# Design review: a minibinder against oligoribonuclease

The target was oligoribonuclease from *Arabidopsis thaliana*.

Target sequence: MNKLSNAFSVLAFADEDAPMASSSSTGKQEESVNGSLEDGDYKQPLVWIDLEMTGLNVEVDRILEIACIITNGDLTQSVEGPDLVVRQTKDCLDKMDDWCQTHHGASGLTKKVLLSAITEREAEQKVIEFVKKHVGSGNPLLAGNSVYVDFLFLKKYMPELAALFPHILVDVSSVKALCARWFPIERRKAPAKKNNHRAMDDIRESIKELKYYKKTIFKARR

Starting binder sequence: MATEKARNLALLAAKYGLSPDNELSREMAKLTVKFMKKDGATKEEIKELAEEFGVDILYEFIK

Here is the predicted structure of the unmutated complex.
């Protein structure tokens, strides 16, 4: 029995079926049931989320896709989670502005949304299950690019998922803005994004960008 | 000063990670600048938005 007690890991969240501990009484997460990740590898977890939406106005716009990756705080380990296209009505999609209609039409997302059988609540539950399996009793931070927008949508439309995260965000756009002001040469040398419109690829590129800033403009570990 | 619509276009471009190596991204960047100009944004305002939101691909289409 190389891993921690299954009983401890299974109780990470009361409704979690993974051997992750949701109880903070142990002070650590007992995991590694998903292959390469163990409790030590998941220190200070970051939960990366990217949403595709019908627009930027949380009062009227809707979620179309949600993708998730979890990393440790050092960005040395990752596990890719679900990438789910959420069903929305044709009427909802027809109300998008021209920019969003063009982008989602050309990317193929509009067609996938109309064909999806996955409801907003089902997508929320699948992402919650993935997060609970891998962070257990950890205290994850929500991470991404301009992720404050995503967090507004999560708080309104996926509130149980949003409730897993504190208000502190790890937003690569903020690090980019500081890099531009303090280290403009290094900002211009940052890796250009290579991939297209896939939500999962966007997360991978954001992680790559943050790794670049970590190595380039942050003080090395003592 | 750029309008709120032009700022929202810049935020969309940033949020969706438009990339110079991606054909759709290049088409969307071109469209973004076109919409900003249609909304009355000057060349200088578009450059400022590209800098503010970190959407360097827009520079290729400002002229």
């Amino acid at each position: 029995m190389n891993k921690l007690s299954n009983a401890f890991s299974v109780l990470a969240f009361a409704d979690e079926d993974a051997p992750m501990a949701s109880s903070s009484s142990t002070g650590k997460q007992e995991e590694s049931v998903n292959g390469s990740l163990e409790d030590g590898d998941y220190k200070q977890p970051l939960v990366w989320i990217d949403l595709e939406m019908t627009g930027l106005n949380v009062e009227v716009d809707r979620i179309l896709e949600i993708a998730c990756i979890i990393t440790n705080g050092d960005l040395t380990q990752s596990v890719e989670g679900p990438d789910l296209v959420v069903r929305q009505t044709k009427d909802c999609l027809d109300k998008m502005d021209d920019w969003c209609q063009t982008h989602h039409g050309a990317s193929g997302l509009t067609k996938k949304v109309l064909l999806s059988a996955i409801t907003e609540r089902e997508a929320e539950q699948k992402v919650i299950e993935f997060v609970k399996k891998h962070v257990g009793s950890g205290n994850p931070l929500l991470a991404g690019n301009s992720v404050y927008v995503d967090f507004l949508f999560l708080k309104k439309y996926m509130p149980e998922l949003a409730a897993l995260f504190p208000h502190i965000l790890v937003d690569v756009s903020s690090v980019k803005a500081l890099c531009a002001r303090w280290f403009p040469i290094e900002r211009r040398k940052a890796p250009a994004k290579k991939n297209n419109h896939r939500a999962m690829d966007d997360i991978r590129e954001s992680i790559k960008e943050l790794k670049y800033y970590k190595k380039t403009i942050f003080k090395a570990r003592r | 000063m750029a309008t709120e619509k032009a700022r929202n276009l810049a935020l969309l471009a940033a949020k969706y990670g438009l990339s110079p190596d991606n054909e759709l991204s290049r088409e969307m960047a071109k469209l973004t600048v076109k919409f900003m100009k249609k909304d009355g944004a000057t060349k200088e305002e578009i450059k400022e938005l590209a800098e503010e939101f970190g959407v360097d691909i827009l520079y290729e289409f400002i002229k």

All structures and outcomes described here were computed, not measured.

## Step 1: T32I

With T32I, the design ranked far worse than the starting sequence. T32, in the binder's second helix, had formed a hydrogen bond with target W99, and the mutant could not be placed reliably on the target. Isoleucine keeps threonine's branched shape but is larger and has no hydroxyl, so the lost bond or the added bulk may have been responsible. The starting design remained the parent sequence.

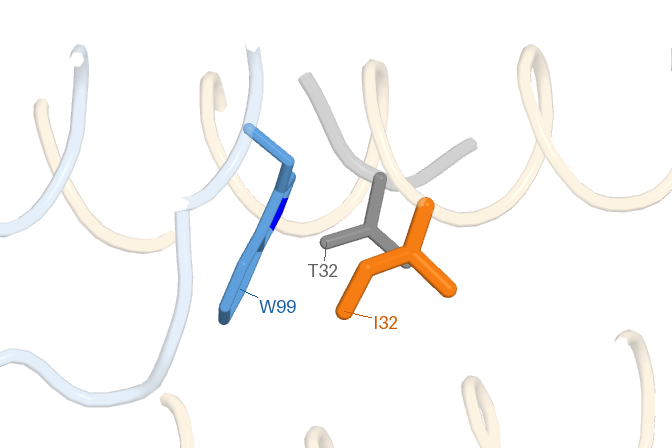
T32I beside target W99, with the old side chain in gray, the new one in orange and the target in blue. Throughout, dashed lines are the polar contacts of just the one model drawn; only those that persist from model to model count as bonds in the text.

## Step 2: N8L and L31K

Predicted affinity decreased with N8L and L31K, and neither was kept. Position 8, in the first helix, only grazed target L56 in either form. In the second helix, K31 preserved leucine's contact with target T102 and added a salt bridge to target D98. However, binder L9, K15 and Y16 lost their packing against target W99, M53 and E52, respectively, which may have outweighed the new charge pair.

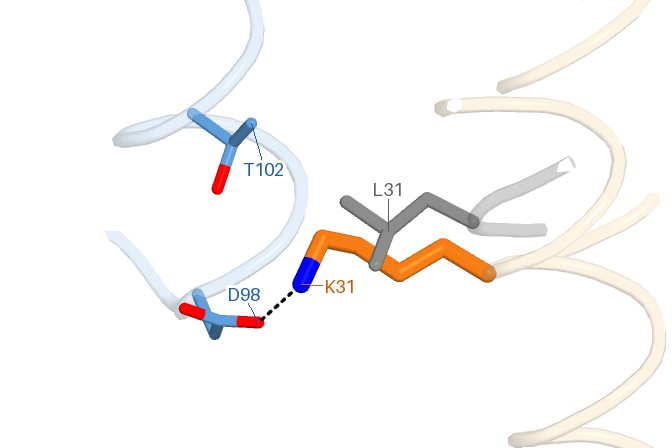
L31K with target D98 and T102.

## Step 3: A14S, L24F and S25D

The combination of A14S, L24F and S25D ranked worse, leaving the parent sequence in place. Binder S14 came just within reach of target N145 and S146. In the second helix, F24 kept target A106 and exchanged S107 for H103, while D25 gained a hydrogen bond to target H197. Binder Y16 lost its bond to the target M53 backbone and its contact with H104. No single mutation could be blamed.

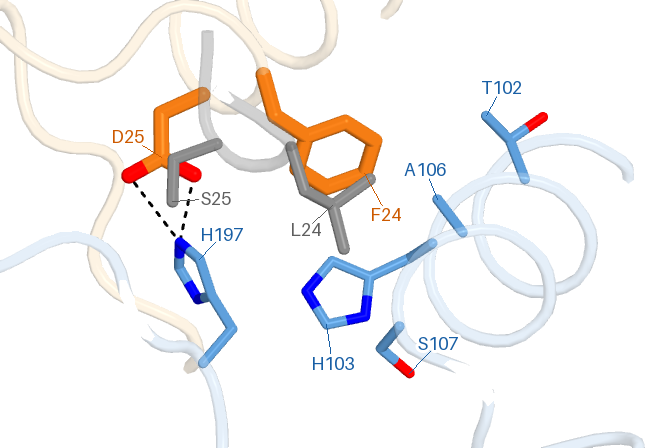
L24F and S25D with target T102, H103, A106, S107 and H197.

## Step 4: G17N, L24F and G54I

Predicted binding was slightly stronger with G17N, L24F and G54I, and this design became the parent sequence. In a binder loop, G54 had only brushed the target, whereas I54 lay against target K176, A177, A180 and R187 and bonded to K176 through its backbone. Binder F24 again traded target S107 for H103 and also reached N196, while loop residue N17 made only glancing contacts. Larger nonpolar side chains may have covered more surface, but their contributions were not separated.

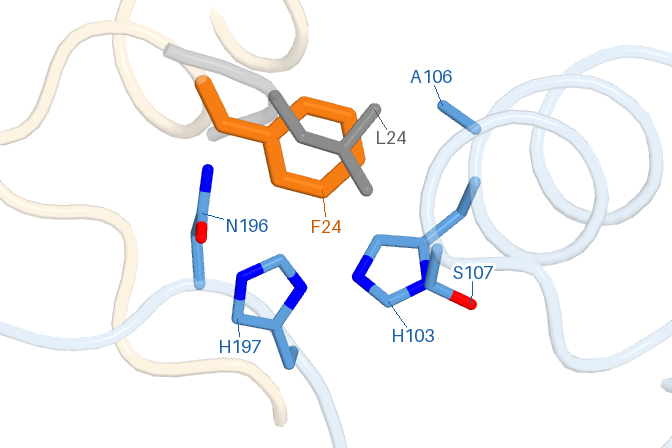
L24F with target H103, A106, S107, N196 and H197.

## Step 5: F24E and I54G

F24E and I54G caused a large decrease in predicted affinity and were discarded. Binder E24 left target H103 and A106 to form hydrogen bonds with N196 and H197, and G54 held none of isoleucine's contacts. Binder K15 also lost its salt bridge to target D50. The new polar bonds apparently could not make up for these losses, though either mutation might have dominated.

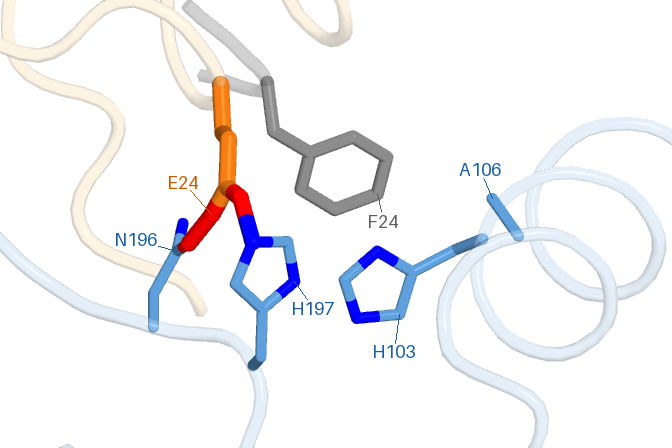
F24E with target H103, A106, N196 and H197.

## Step 6: Y16L and F24Y

The design carrying Y16L and F24Y ranked worse than the parent sequence and was dropped. In the first helix, Y16 had hydrogen-bonded to target E52. Leucine still touched target W99 and H103 but had no hydroxyl to offer the carboxylate. Binder Y24 added hydrogen bonding to target H103, while binder K15 lost target D50 and M53. Looser pairing with the target's acidic residues was a plausible cause.

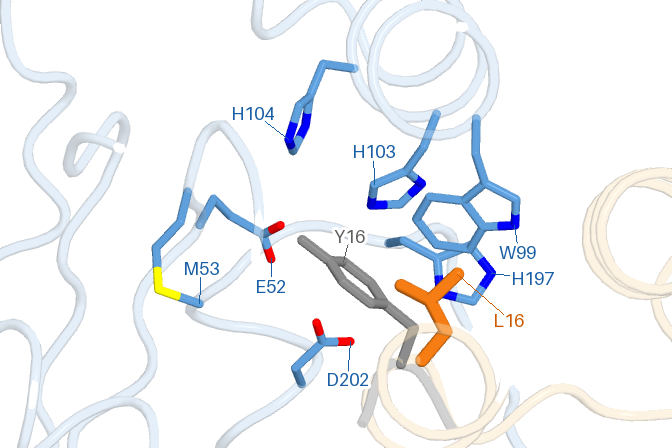
Y16L with target E52, M53, W99, H103, H104, H197 and D202.

## Step 7: L12W, S19W and D21M

Together, L12W, S19W and D21M ranked far worse and were not carried forward. Binder L12 had nestled against target L56, W99 and C100. In the following loop, S19 had bonded to the target K193 backbone and D21 had skimmed target A192. Tryptophan may have been too large at either site, but no dependable complex emerged to show this.

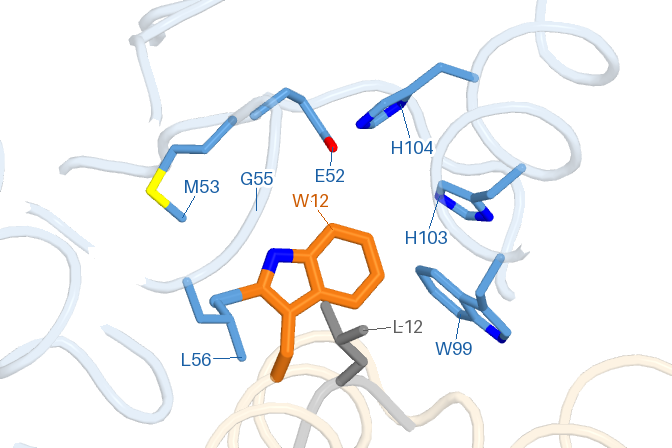
L12W with target E52, M53, G55, L56, W99, H103 and H104.

## Step 8: K15R, M28F and I54E

Predicted binding was far weaker after K15R, M28F and I54E, so the parent sequence stood. Binder K15 had formed salt bridges with target D50 and D150, and binder M28 had rested on target W99, T102 and H103. The mutant's placement was too uncertain to interpret. Arginine's broader tip, phenylalanine's rigid ring or a charge replacing the nonpolar I54 could each have disturbed the fit.

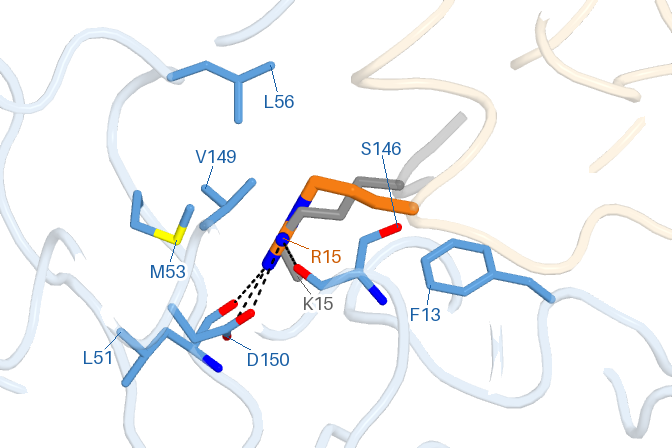
K15R with target F13, L51, M53, L56, S146, V149 and D150.

## Step 9: A14S

A14S alone left predicted affinity essentially unchanged and was not adopted. This first-helix position went from light contact with target N145 to a hydrogen bond with it. The bond used the binder's backbone, suggesting that the added hydroxyl contributed little.

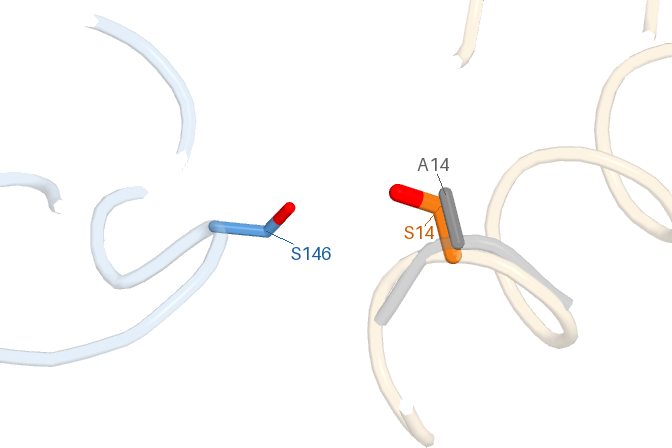
A14S beside target S146.

## Step 10: F35L

Predicted affinity increased with F35L, which entered the parent sequence. In the second helix, leucine lay against target D98 and W99 just as phenylalanine had. The gain belonged to this mutation alone, but the contacts did not explain it. A smaller aliphatic side chain may simply have fitted more comfortably beside the tryptophan.

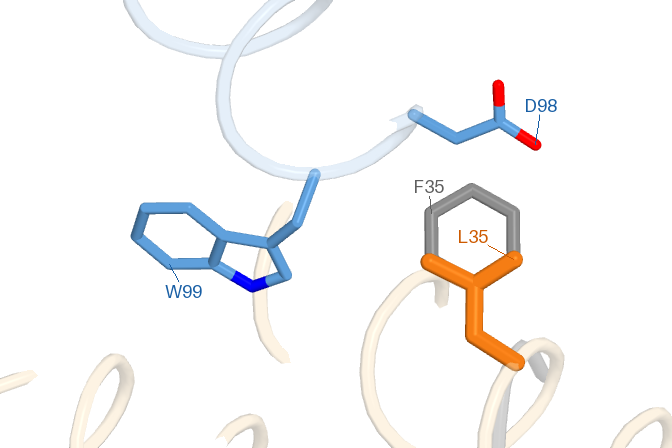
F35L with target D98 and W99.

## Step 11: L12V and M28Q

L12V with M28Q ranked far worse, and both were rejected. The shorter binder V12 retained target L56 and W99 but no longer reached C100. Binder Q28 kept methionine's partners and added a hydrogen bond to the target W99 backbone. Nearby, binder L9, F24 and L35 lost contact with target W99, H103 and D98, respectively. Shortening one side chain while making another polar probably loosened this largely hydrophobic cluster.

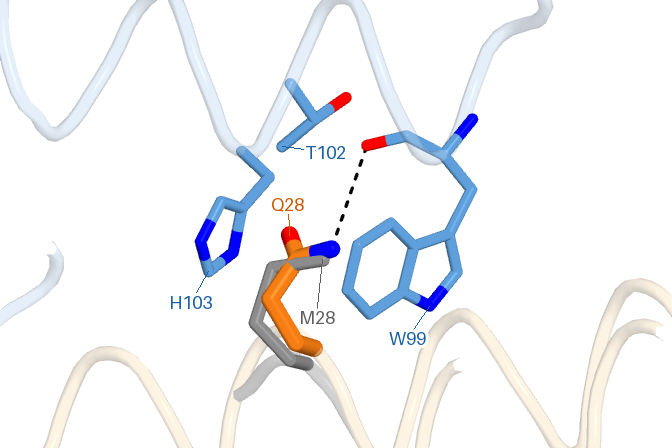
M28Q with target W99, T102 and H103.

## Step 12: K15H, Y16H and D21K

K15H, Y16H and D21K weakened predicted binding and were set aside. Binder H15 offered a hydrogen bond to target D150 in place of lysine's salt bridges to D50 and D150. Binder H16 preserved the bond to target E52, while binder K21 lost touch with target A192. Histidine is shorter than lysine and mostly neutral, making lost charge pairing a likely contributor, though it was not tested alone.

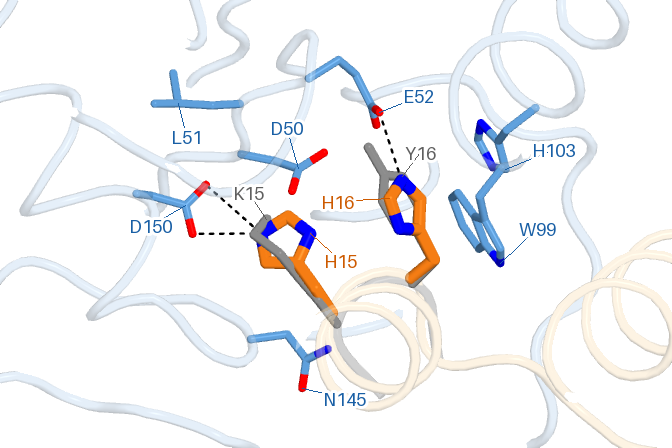
K15H and Y16H with target D50, L51, E52, W99, H103, N145 and D150.

## Step 13: M1G and S25D

With M1G and S25D, the design ranked slightly better and became the parent sequence. The binder's first residue made no lasting target contact in either form. D25 formed a salt bridge with target K193 where serine had no steady partner, and binder N17 gained a hydrogen bond to target E209. The charge pair was the likelier explanation, although M1G could not be excluded. In step 3, D25 had met target H197 instead, so its effect may have depended on the surrounding sequence.

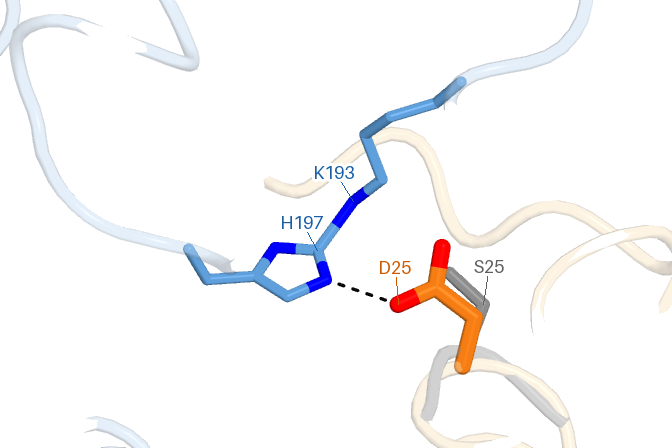
S25D with target K193 and H197.

## Step 14: E27K and I54G

The ranking hardly moved with E27K and I54G, and the parent sequence was retained. Position 27, in the second helix, had no steady target partner with either charge. Binder G54 gave up the packing against target K176, A177 and A180, while binder L11 picked up target Y148 and V149. Either I54 mattered little here or other changes compensated. This hinted that F24E had been the more costly mutation in step 5.

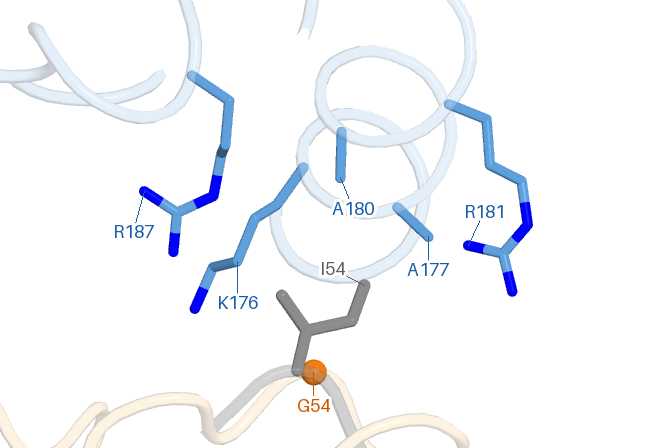
I54G with target K176, A177, A180, R181 and R187.

## The final design

The best design came from step 13 and carried M1G, G17N, L24F, S25D, F35L and G54I. It ranked far better than the starting sequence, and its interface was predicted with confidence.

Final binder sequence: GATEKARNLALLAAKYNLSPDNEFDREMAKLTVKLMKKDGATKEEIKELAEEFIVDILYEFIK

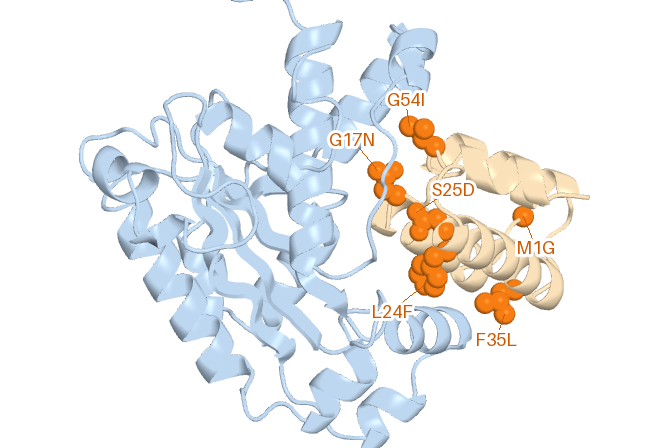
The final complex, with the target in pale blue, the binder in pale orange and the side chains that differ from the start as orange spheres.

## What this target wants from a binder

The predictions favored closely fitted nonpolar side chains around target L56, W99, T102 and H103, supplied by binder L9, L11, L12, F24, M28, L31 and L35. Leucine over phenylalanine at position 35 was the only gain traced to a single mutation. At binder position 32, a small hydrogen-bonding threonine beside target W99 was strongly preferred to isoleucine.

At the target's acidic patch, the best-ranked designs kept a lysine at binder position 15 for target D50 and D150, and a tyrosine at 16 for target E52. Acidic binder residues D25 and D56 complemented target K193 and R187. Binder N17, F24, D25 and I54 arrived through small, shared gains, and I54 appeared dispensable in one background.

The predictions disfavored designs that enlarged or shortened binder L12, replaced K15, Y16 or M28, or put glutamate at 24 or lysine at 31, although each of these changes came with other mutations. New hydrogen bonds or salt bridges repeatedly failed to raise predicted affinity when contacts around target W99 or the acidic patch were eroded at the same time.